# Side-chain changes in a minibinder against a THUMP domain

A surface of charged and polar side chains, broken by a small hydrophobic patch, is a demanding binding site, because each polar group that gives up water needs a replacement partner. The site here belongs to the THUMP domain of ribosomal RNA large subunit methyltransferase K/L from *Psychromonas ingrahamii*.

Target sequence: QGYKVCLWSRFASRVLLKLSEFKVLDSMDLYLGCSNIPWETHFDVDKTFSIDFSGTNDEIRNTQFGALKIKDAIVDRFRKHFDERPNVQKRDADIRFNGRLWKDKATIYLDL

Starting binder sequence: QSAEEYERLGRSQYDQLFAILNDEAEEADSEEALRKIARMKSLLQQFNTEFVAGNYEEAKRYLRELADGFRDYSDDLGNTVAFIEAFIAQ

Predicted starting complex, target first:
């Protein structure tokens, strides 16, 4: 699966590719929804990654907790499939992901 | 609003902060970092003990110390400090 992103905008400085969206009420919902994303098709285990997370709801009230749940889903999927995990790098990571939560919906993006 | 909702928010404070501290401990790369995290975990446990006992002003004092601990530990945890401060303000 190639990335089908339009790069024709002369003024766009950032492109986000939607990977998934799903219903989220609590942290288990966020973890399980993210666990279904095929992270390993987007980057190799030897690359570093980071996650920016924005938004809260009644159950996920700390954005850093939201980011942690996405990290756990990524790491657990790599461990399950490859018996190793990619490393987090908060600054200048090889690949960046964004999570956004509004009420009961999370949307996960790859930051190109 | 209700005492039940306040207690739920307090348990959420404990659970989310505990998860964050465990993650920081897993990622820590120095004995100093681990020592700071251990102290913050102790403050969080003291918060929980006081909160469960209904000693809410004492519980908030521990959270205030914990917020200071997060500030000292990393500039990247500002949203966690804000999370703590929002609970204290209630």
């Amino acid at each position: 699966q190639g990335y089908k992103v339009c790069l024709w905008s002369r003024f766009a400085s950032r492109v986000l590719l939607k990977l998934s969206e799903f219903k989220v009420l609590d942290s288990m919902d966020l973890y399980l929804g993210c666990s279904n994303i095929p992270w390993e098709t987007h980057f190799d285990v030897d690359k570093t990654f980071s996650i920016d997370f924005s938004g809260t709801n009644d159950e996920i009230r700390n954005t850093q907790f939201g980011a942690l749940k996405i990290k756990d889903a990524i790491v657990d999927r790599f461990r399950k499939h490859f018996d190793e995990r990619p490393n987090v790098q908060k600054r200048d990571a090889d690949i960046r992901f964004n999570g956004r939560l509004w009420k009961d919906k999370a949307t996960i993006y790859l930051d190109l | 609003q209700s005492a039940e909702e306040y207690e739920r928010l307090g348990r959420s404070q404990y659970d989310q902060l505990f998860a964050i501290l465990n993650d920081e401990a897993e990622e820590a790369d120095s004995e100093e970092a681990l020592r700071k995290i251990a102290r913050m975990k102790s403050l969080l446990q003291q918060f929980n003990t006081e909160f469960v006992a209904g000693n809410y002003e004492e519980a908030k004092r521990y959270l205030r110390e914990l917020a200071d601990g997060f500030r000292d530990y990393s500039d990247d945890l500002g949203n966690t400090v804000a999370f703590i401060e929002a609970f204290i303000a209630q």

The 90-residue binder meets the target through helix 1, helix 4 and the loop preceding helix 4. All mutations are in the binder, each applied to the best design so far. Structures and binding changes are computed rather than measured, and reflect how a predictive model judges each mutant's interface.

## Helix 1 and the chain terminus

Asparagine in place of Leu9 in helix 1, with glutamate in place of the terminal Gln90, is predicted to weaken binding greatly. Leu9 originally rests against target Arg61, which Gln90 only grazes. The mutant cannot be placed reliably on the target, so the cause is unresolved.

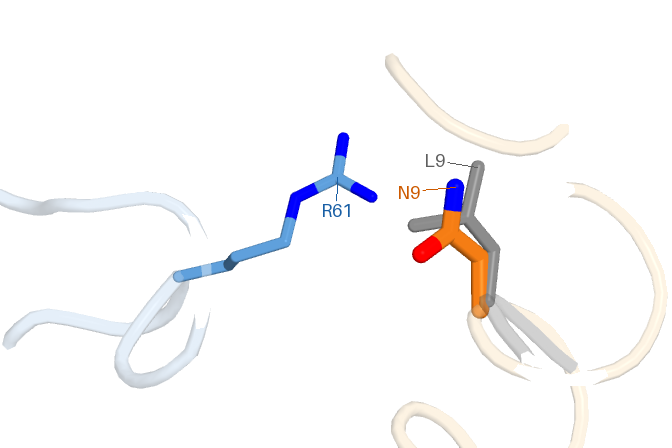
Asparagine in place of Leu9 near target Arg61, with the old side chain gray, the new one orange and the target blue. Only one of the repeated predictions is pictured each time, with dashes for its possible hydrogen bonds; the text counts only contacts that most of the models share.

Asparagine in place of Asp23 in helix 1, with tyrosine in place of loop residue Leu77, leaves predicted binding about the same. Position 23 trades its salt bridge to target Lys71 for a hydrogen bond, while Tyr77 lies more fully against target Gln64.

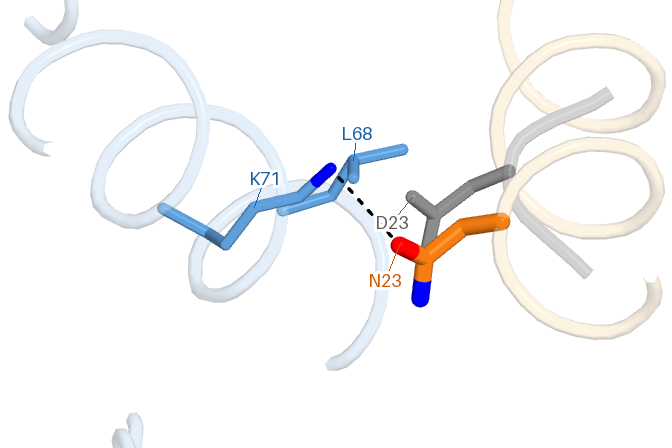
Asparagine in place of Asp23, beside target Leu68 and Lys71.

Serine in place of Asp23 alone is also neutral in the calculation. The shorter side chain loses contact with target Leu68 but hydrogen-bonds to target Lys71, suggesting that the original salt bridge is dispensable.

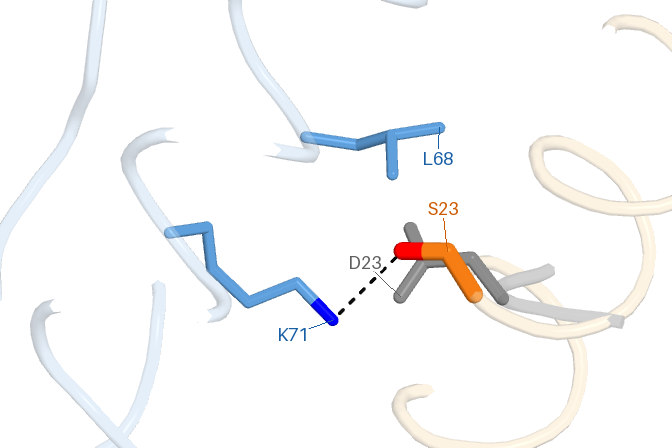
Serine in place of Asp23, beside target Leu68 and Lys71.

Histidine in place of Gln90 is expected neither to help nor to hurt. The glutamine's contact with target Arg61 is marginal, and histidine finds no stable partner.

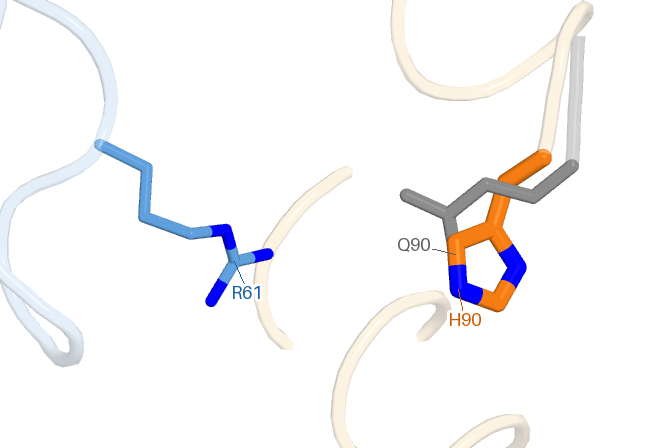
Histidine in place of Gln90, with target Arg61.

## Helix 4, its adjoining loop and the middle of helix 1

Serine in place of Asp23, with glutamine in place of Leu77, is disfavored by the calculation. Ser23 again hydrogen-bonds to target Lys71, and Gln77 turns a glancing contact with target Gln64 into a hydrogen bond. However, binder Asp76 loses its bonds to target Gln64 and Arg91, and binder Arg8 its salt bridge to target Glu59. Since serine alone is tolerated, the glutamine may unsettle the loop.

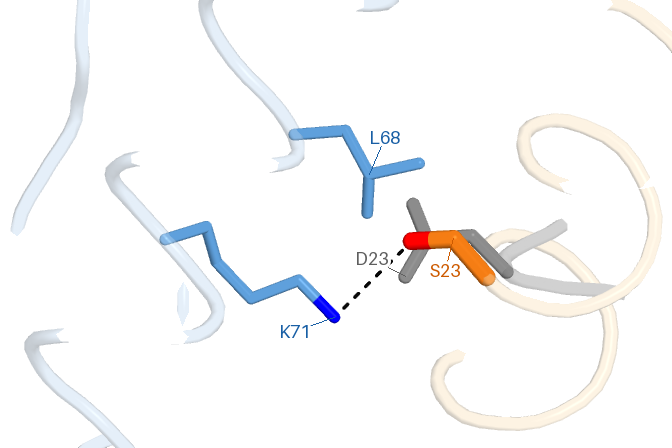
Serine in place of Asp23, with target Leu68 and Lys71.

Serine in place of Asp23, with aspartate in place of Asn79 in helix 4, is predicted to strengthen binding, and both are carried forward. Ser23 touches target Leu68 and hydrogen-bonds to target Lys71. Asp79, like the asparagine, hydrogen-bonds to target Thr63 and rests against target Gln64. The neutral result for serine alone points to Asp79 or the combination, but the contacts do not explain the gain.

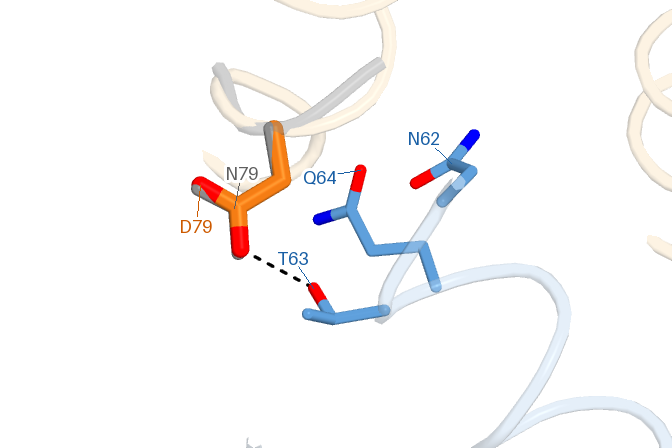
Aspartate in place of Asn79, with target Asn62, Thr63 and Gln64.

On this new background, asparagine in place of Gly78 in helix 4 makes little computed difference. Both residues merely skim target Gln64.

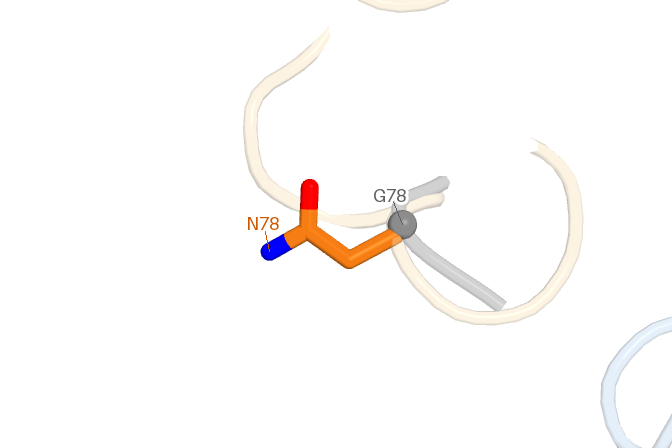
Asparagine in place of Gly78, with no target residue close enough to draw.

Isoleucine in place of Ser23, with histidine in place of Gly78, is expected to hurt severely. No dependable bound arrangement emerges. Isoleucine cannot reproduce the serine's hydrogen bond to target Lys71, and both mutations add bulk, so either could be responsible.

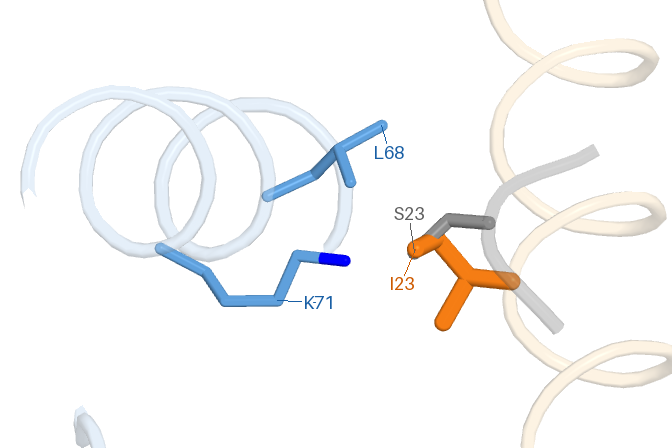
Isoleucine in place of Ser23, with target Leu68 and Lys71.

With asparagine in place of Ser12 in helix 1 and methionine in place of Phe83 in helix 4, predicted binding holds steady. Whereas Ser12 only brushes target Arg61, Asn12 hydrogen-bonds to the backbone of target Glu59. Met83 preserves the packing against target Arg61 and Asn62, while binder Leu9 and Asp79 lose some packing.

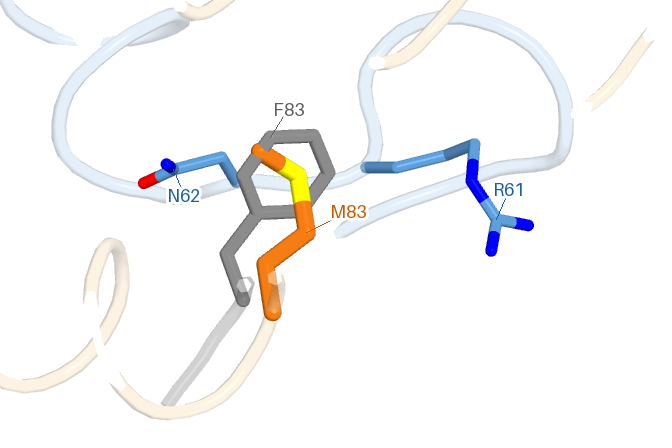
Methionine in place of Phe83, beside target Arg61 and Asn62.

Tryptophan in place of Asp79 is strongly disfavored by the calculation. The aspartate hydrogen-bonds to target Thr63 and lies against target Gln64. A large indole may suit this polar spot poorly, although the mutant complex is too uncertain to show how.

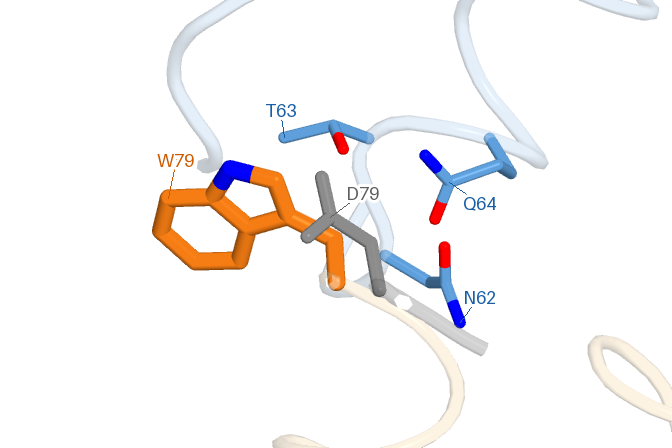
Tryptophan in place of Asp79, with target Asn62, Thr63 and Gln64.

Tryptophan in place of Phe83 is expected to help, and it joins the best design so far. Both rings contact target Arg61 and Asn62, but the broader indole plausibly offers the arginine a better aromatic surface. Binder Gln16 also gains hydrogen bonds to the backbone of those residues, and binder Ile20 reaches target Gln64, although binder Arg8 loses its salt bridge.

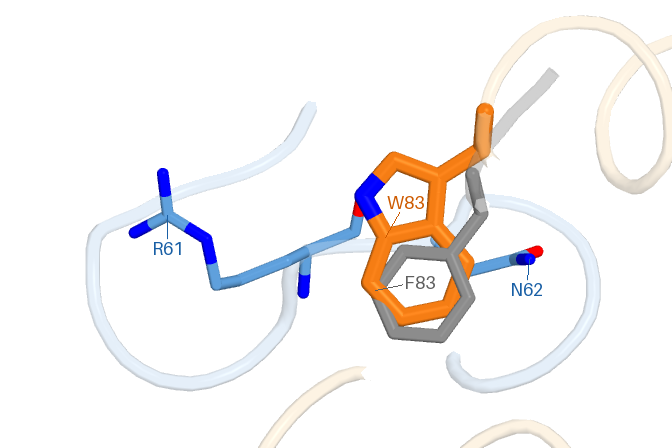
Tryptophan in place of Phe83, beside target Arg61 and Asn62.

## The basic rim and the polar edge

Glutamate in place of Asp75 and methionine in place of Leu77, both in the loop, leave the prediction essentially unchanged. The longer acid converts a faint contact with target Arg91 into a salt bridge, while Met77 loses most of the leucine's packing against target Gln64. These effects may cancel.

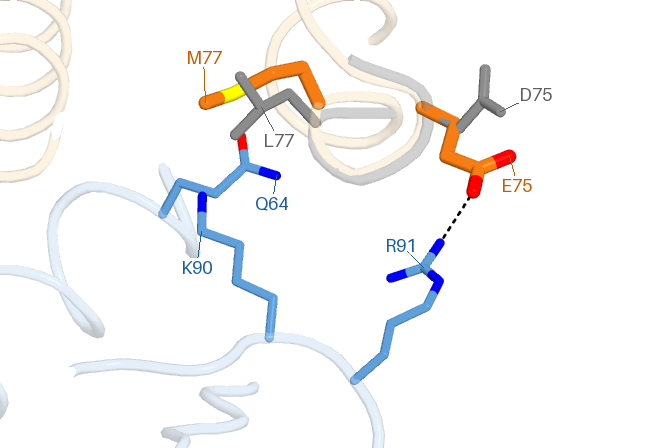
Methionine in place of Leu77 and glutamate in place of Asp75, with target Gln64, Lys90 and Arg91.

Asparagine in place of Ser12, with aspartate in place of Glu27 farther along helix 1, has no clear predicted effect. Asn12 settles against target Arg61 as binder Leu9 leaves it. Asp27 shifts its packing from target Lys71 to Val88 but retains the salt bridges to target Lys71 and Arg85, so either acid appears adequate.

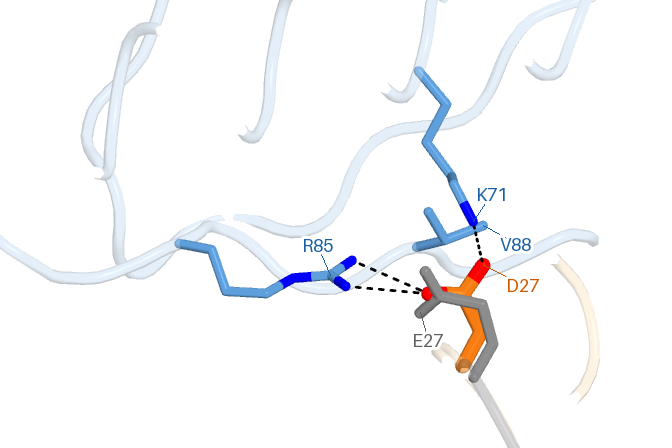
Aspartate in place of Glu27, with target Lys71, Arg85 and Val88.

Tryptophan in place of Asp79, now alongside binder Trp83, probably weakens predicted binding. The indole spreads over target Thr56, Asn62 and Thr63 but forfeits the hydrogen bond to Thr63, and binder Leu77 loses its packing against target Gln64. The added surface seems insufficient compensation.

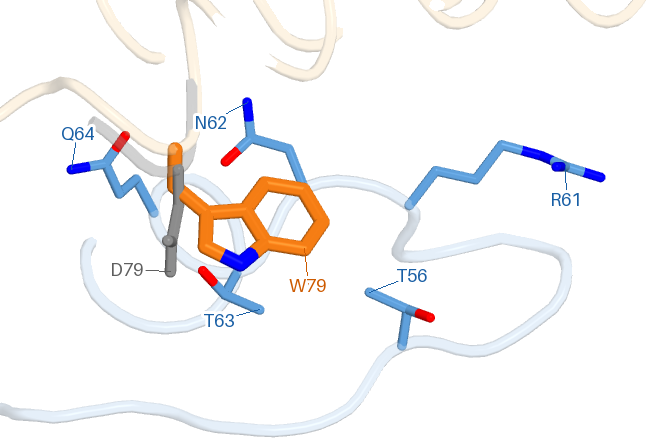
Tryptophan in place of Asp79, with target Thr56, Arg61, Asn62, Thr63 and Gln64.

Asparagine in place of Asp79, restoring the starting residue, is neutral in the calculation, and the aspartate stays. Both hydrogen-bond to target Thr63, suggesting that a compact polar group matters more than charge in this background.

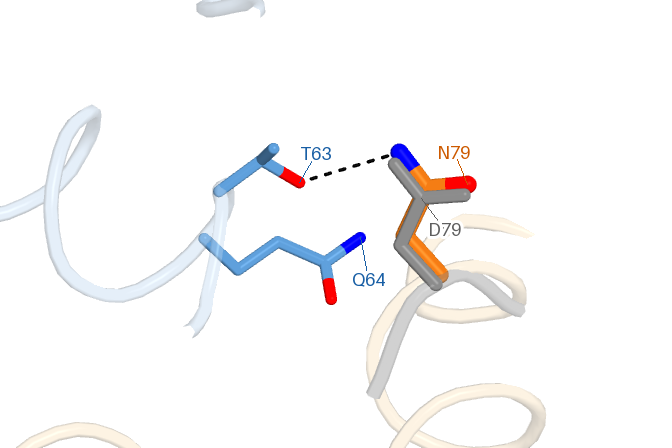
Asparagine in place of Asp79, beside target Thr63 and Gln64.

## The target loop around Arg61

Tryptophan in place of Leu9 scarcely alters predicted binding. The leucine lies against target Arg61, whereas the indole hardly reaches it, so this packing appears nonessential.

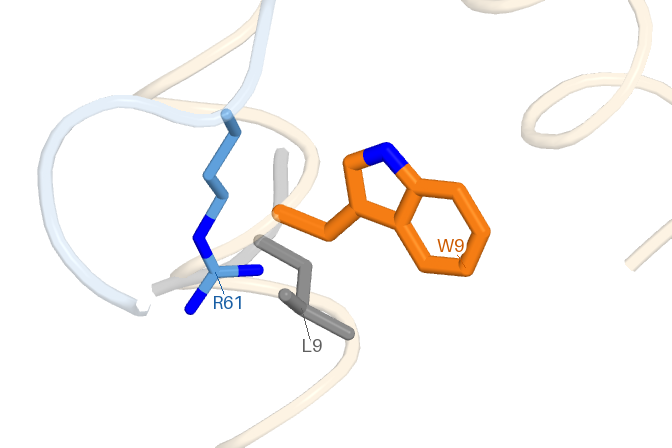
Tryptophan in place of Leu9, with target Arg61.

Glutamine in place of Ser12, with glutamate in place of Asp75, is favored by the calculation, and both are kept. Each original residue only grazes the target. Gln12 lies along target Arg61 and hydrogen-bonds to it and to the backbone of target Asp58, while Glu75 forms a salt bridge with target Arg91. Longer reach may explain the gain, but neither mutation is tested alone.

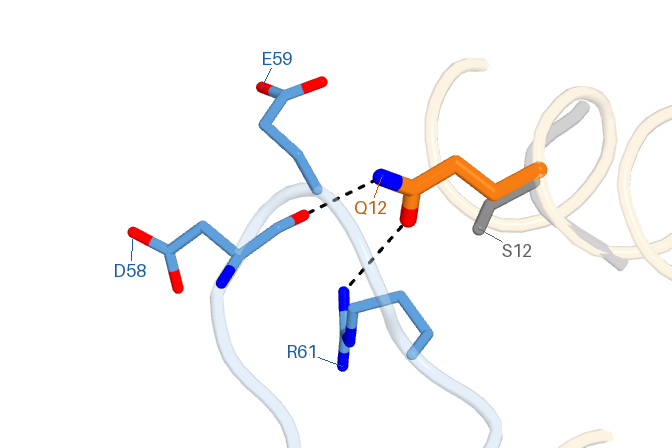
Glutamine in place of Ser12, with target Asp58, Glu59 and Arg61.

Leucine in place of Gln16 in helix 1 is predicted to weaken binding sharply. Leucine still touches target Phe65 and adds target Asn62, but cannot make the glutamine's hydrogen bonds to the backbone of target Glu59 and Arg61. Binder Gln12 also loses its hold on the loop, suggesting that Gln16 supports a shared polar network.

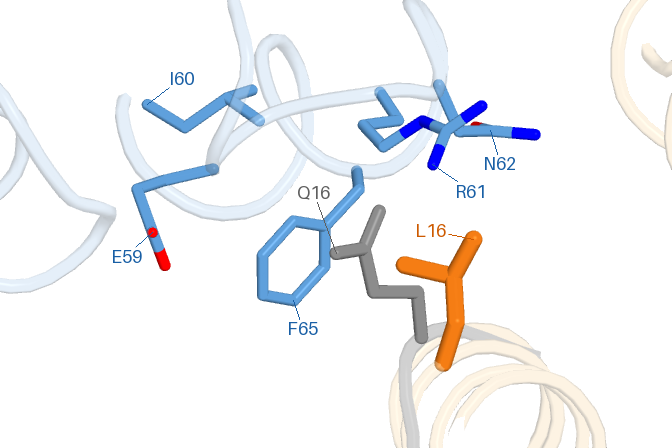
Leucine in place of Gln16, with target Glu59, Ile60, Arg61, Asn62 and Phe65.

## The whole interface

The best design overall carries Gln12, Ser23, Glu75, Asp79 and Trp83. Its interface is modelled with confidence, and its predicted binding is far stronger than that of the starting design.

Final binder sequence: QSAEEYERLGRQQYDQLFAILNSEAEEADSEEALRKIARMKSLLQQFNTEFVAGNYEEAKRYLRELADGFRDYSEDLGDTVAWIEAFIAQ

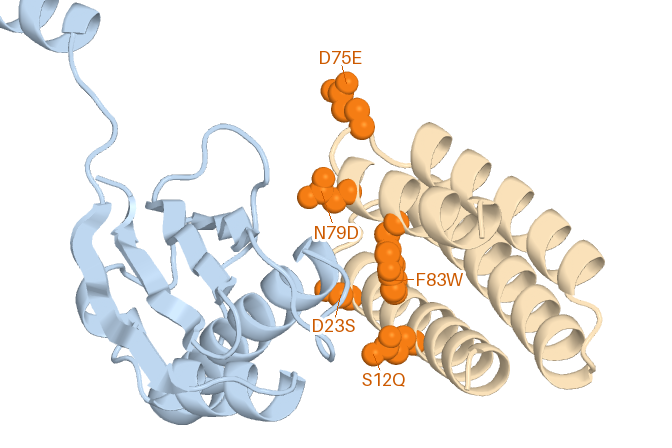
The final complex, with the target pale blue, the binder pale orange and side chains that differ from the start as orange spheres.

The predictions favor a binder that satisfies the target's backbone from Asp58 to Arg61 with polar side chains, most clearly glutamine at position 16, accompanied by glutamine at 12. They prefer a broad aromatic ring at binder position 83, against target Arg61 and Asn62, and compact hydrogen-bonding residues at 79 and 23, facing target Thr63 and Lys71. Acids at binder positions 24, 26, 27, 75 and 76 complement the target's basic rim. Binder Ala19 and Ile20 cover target Phe65, and binder Thr80 hydrogen-bonds to target Asn62 and Gln64, although no mutant tests these three positions.

The calculations argue against leucine at binder position 16 and tryptophan at 79, where hydrophobic surface replaces a hydrogen-bonding group. They also disfavor the binder pairs Asn9 with Glu90, Ser23 with Gln77, and Ile23 with His78. At this site, added bulk is favored where it preserves or extends the hydrogen bonds to the target loop.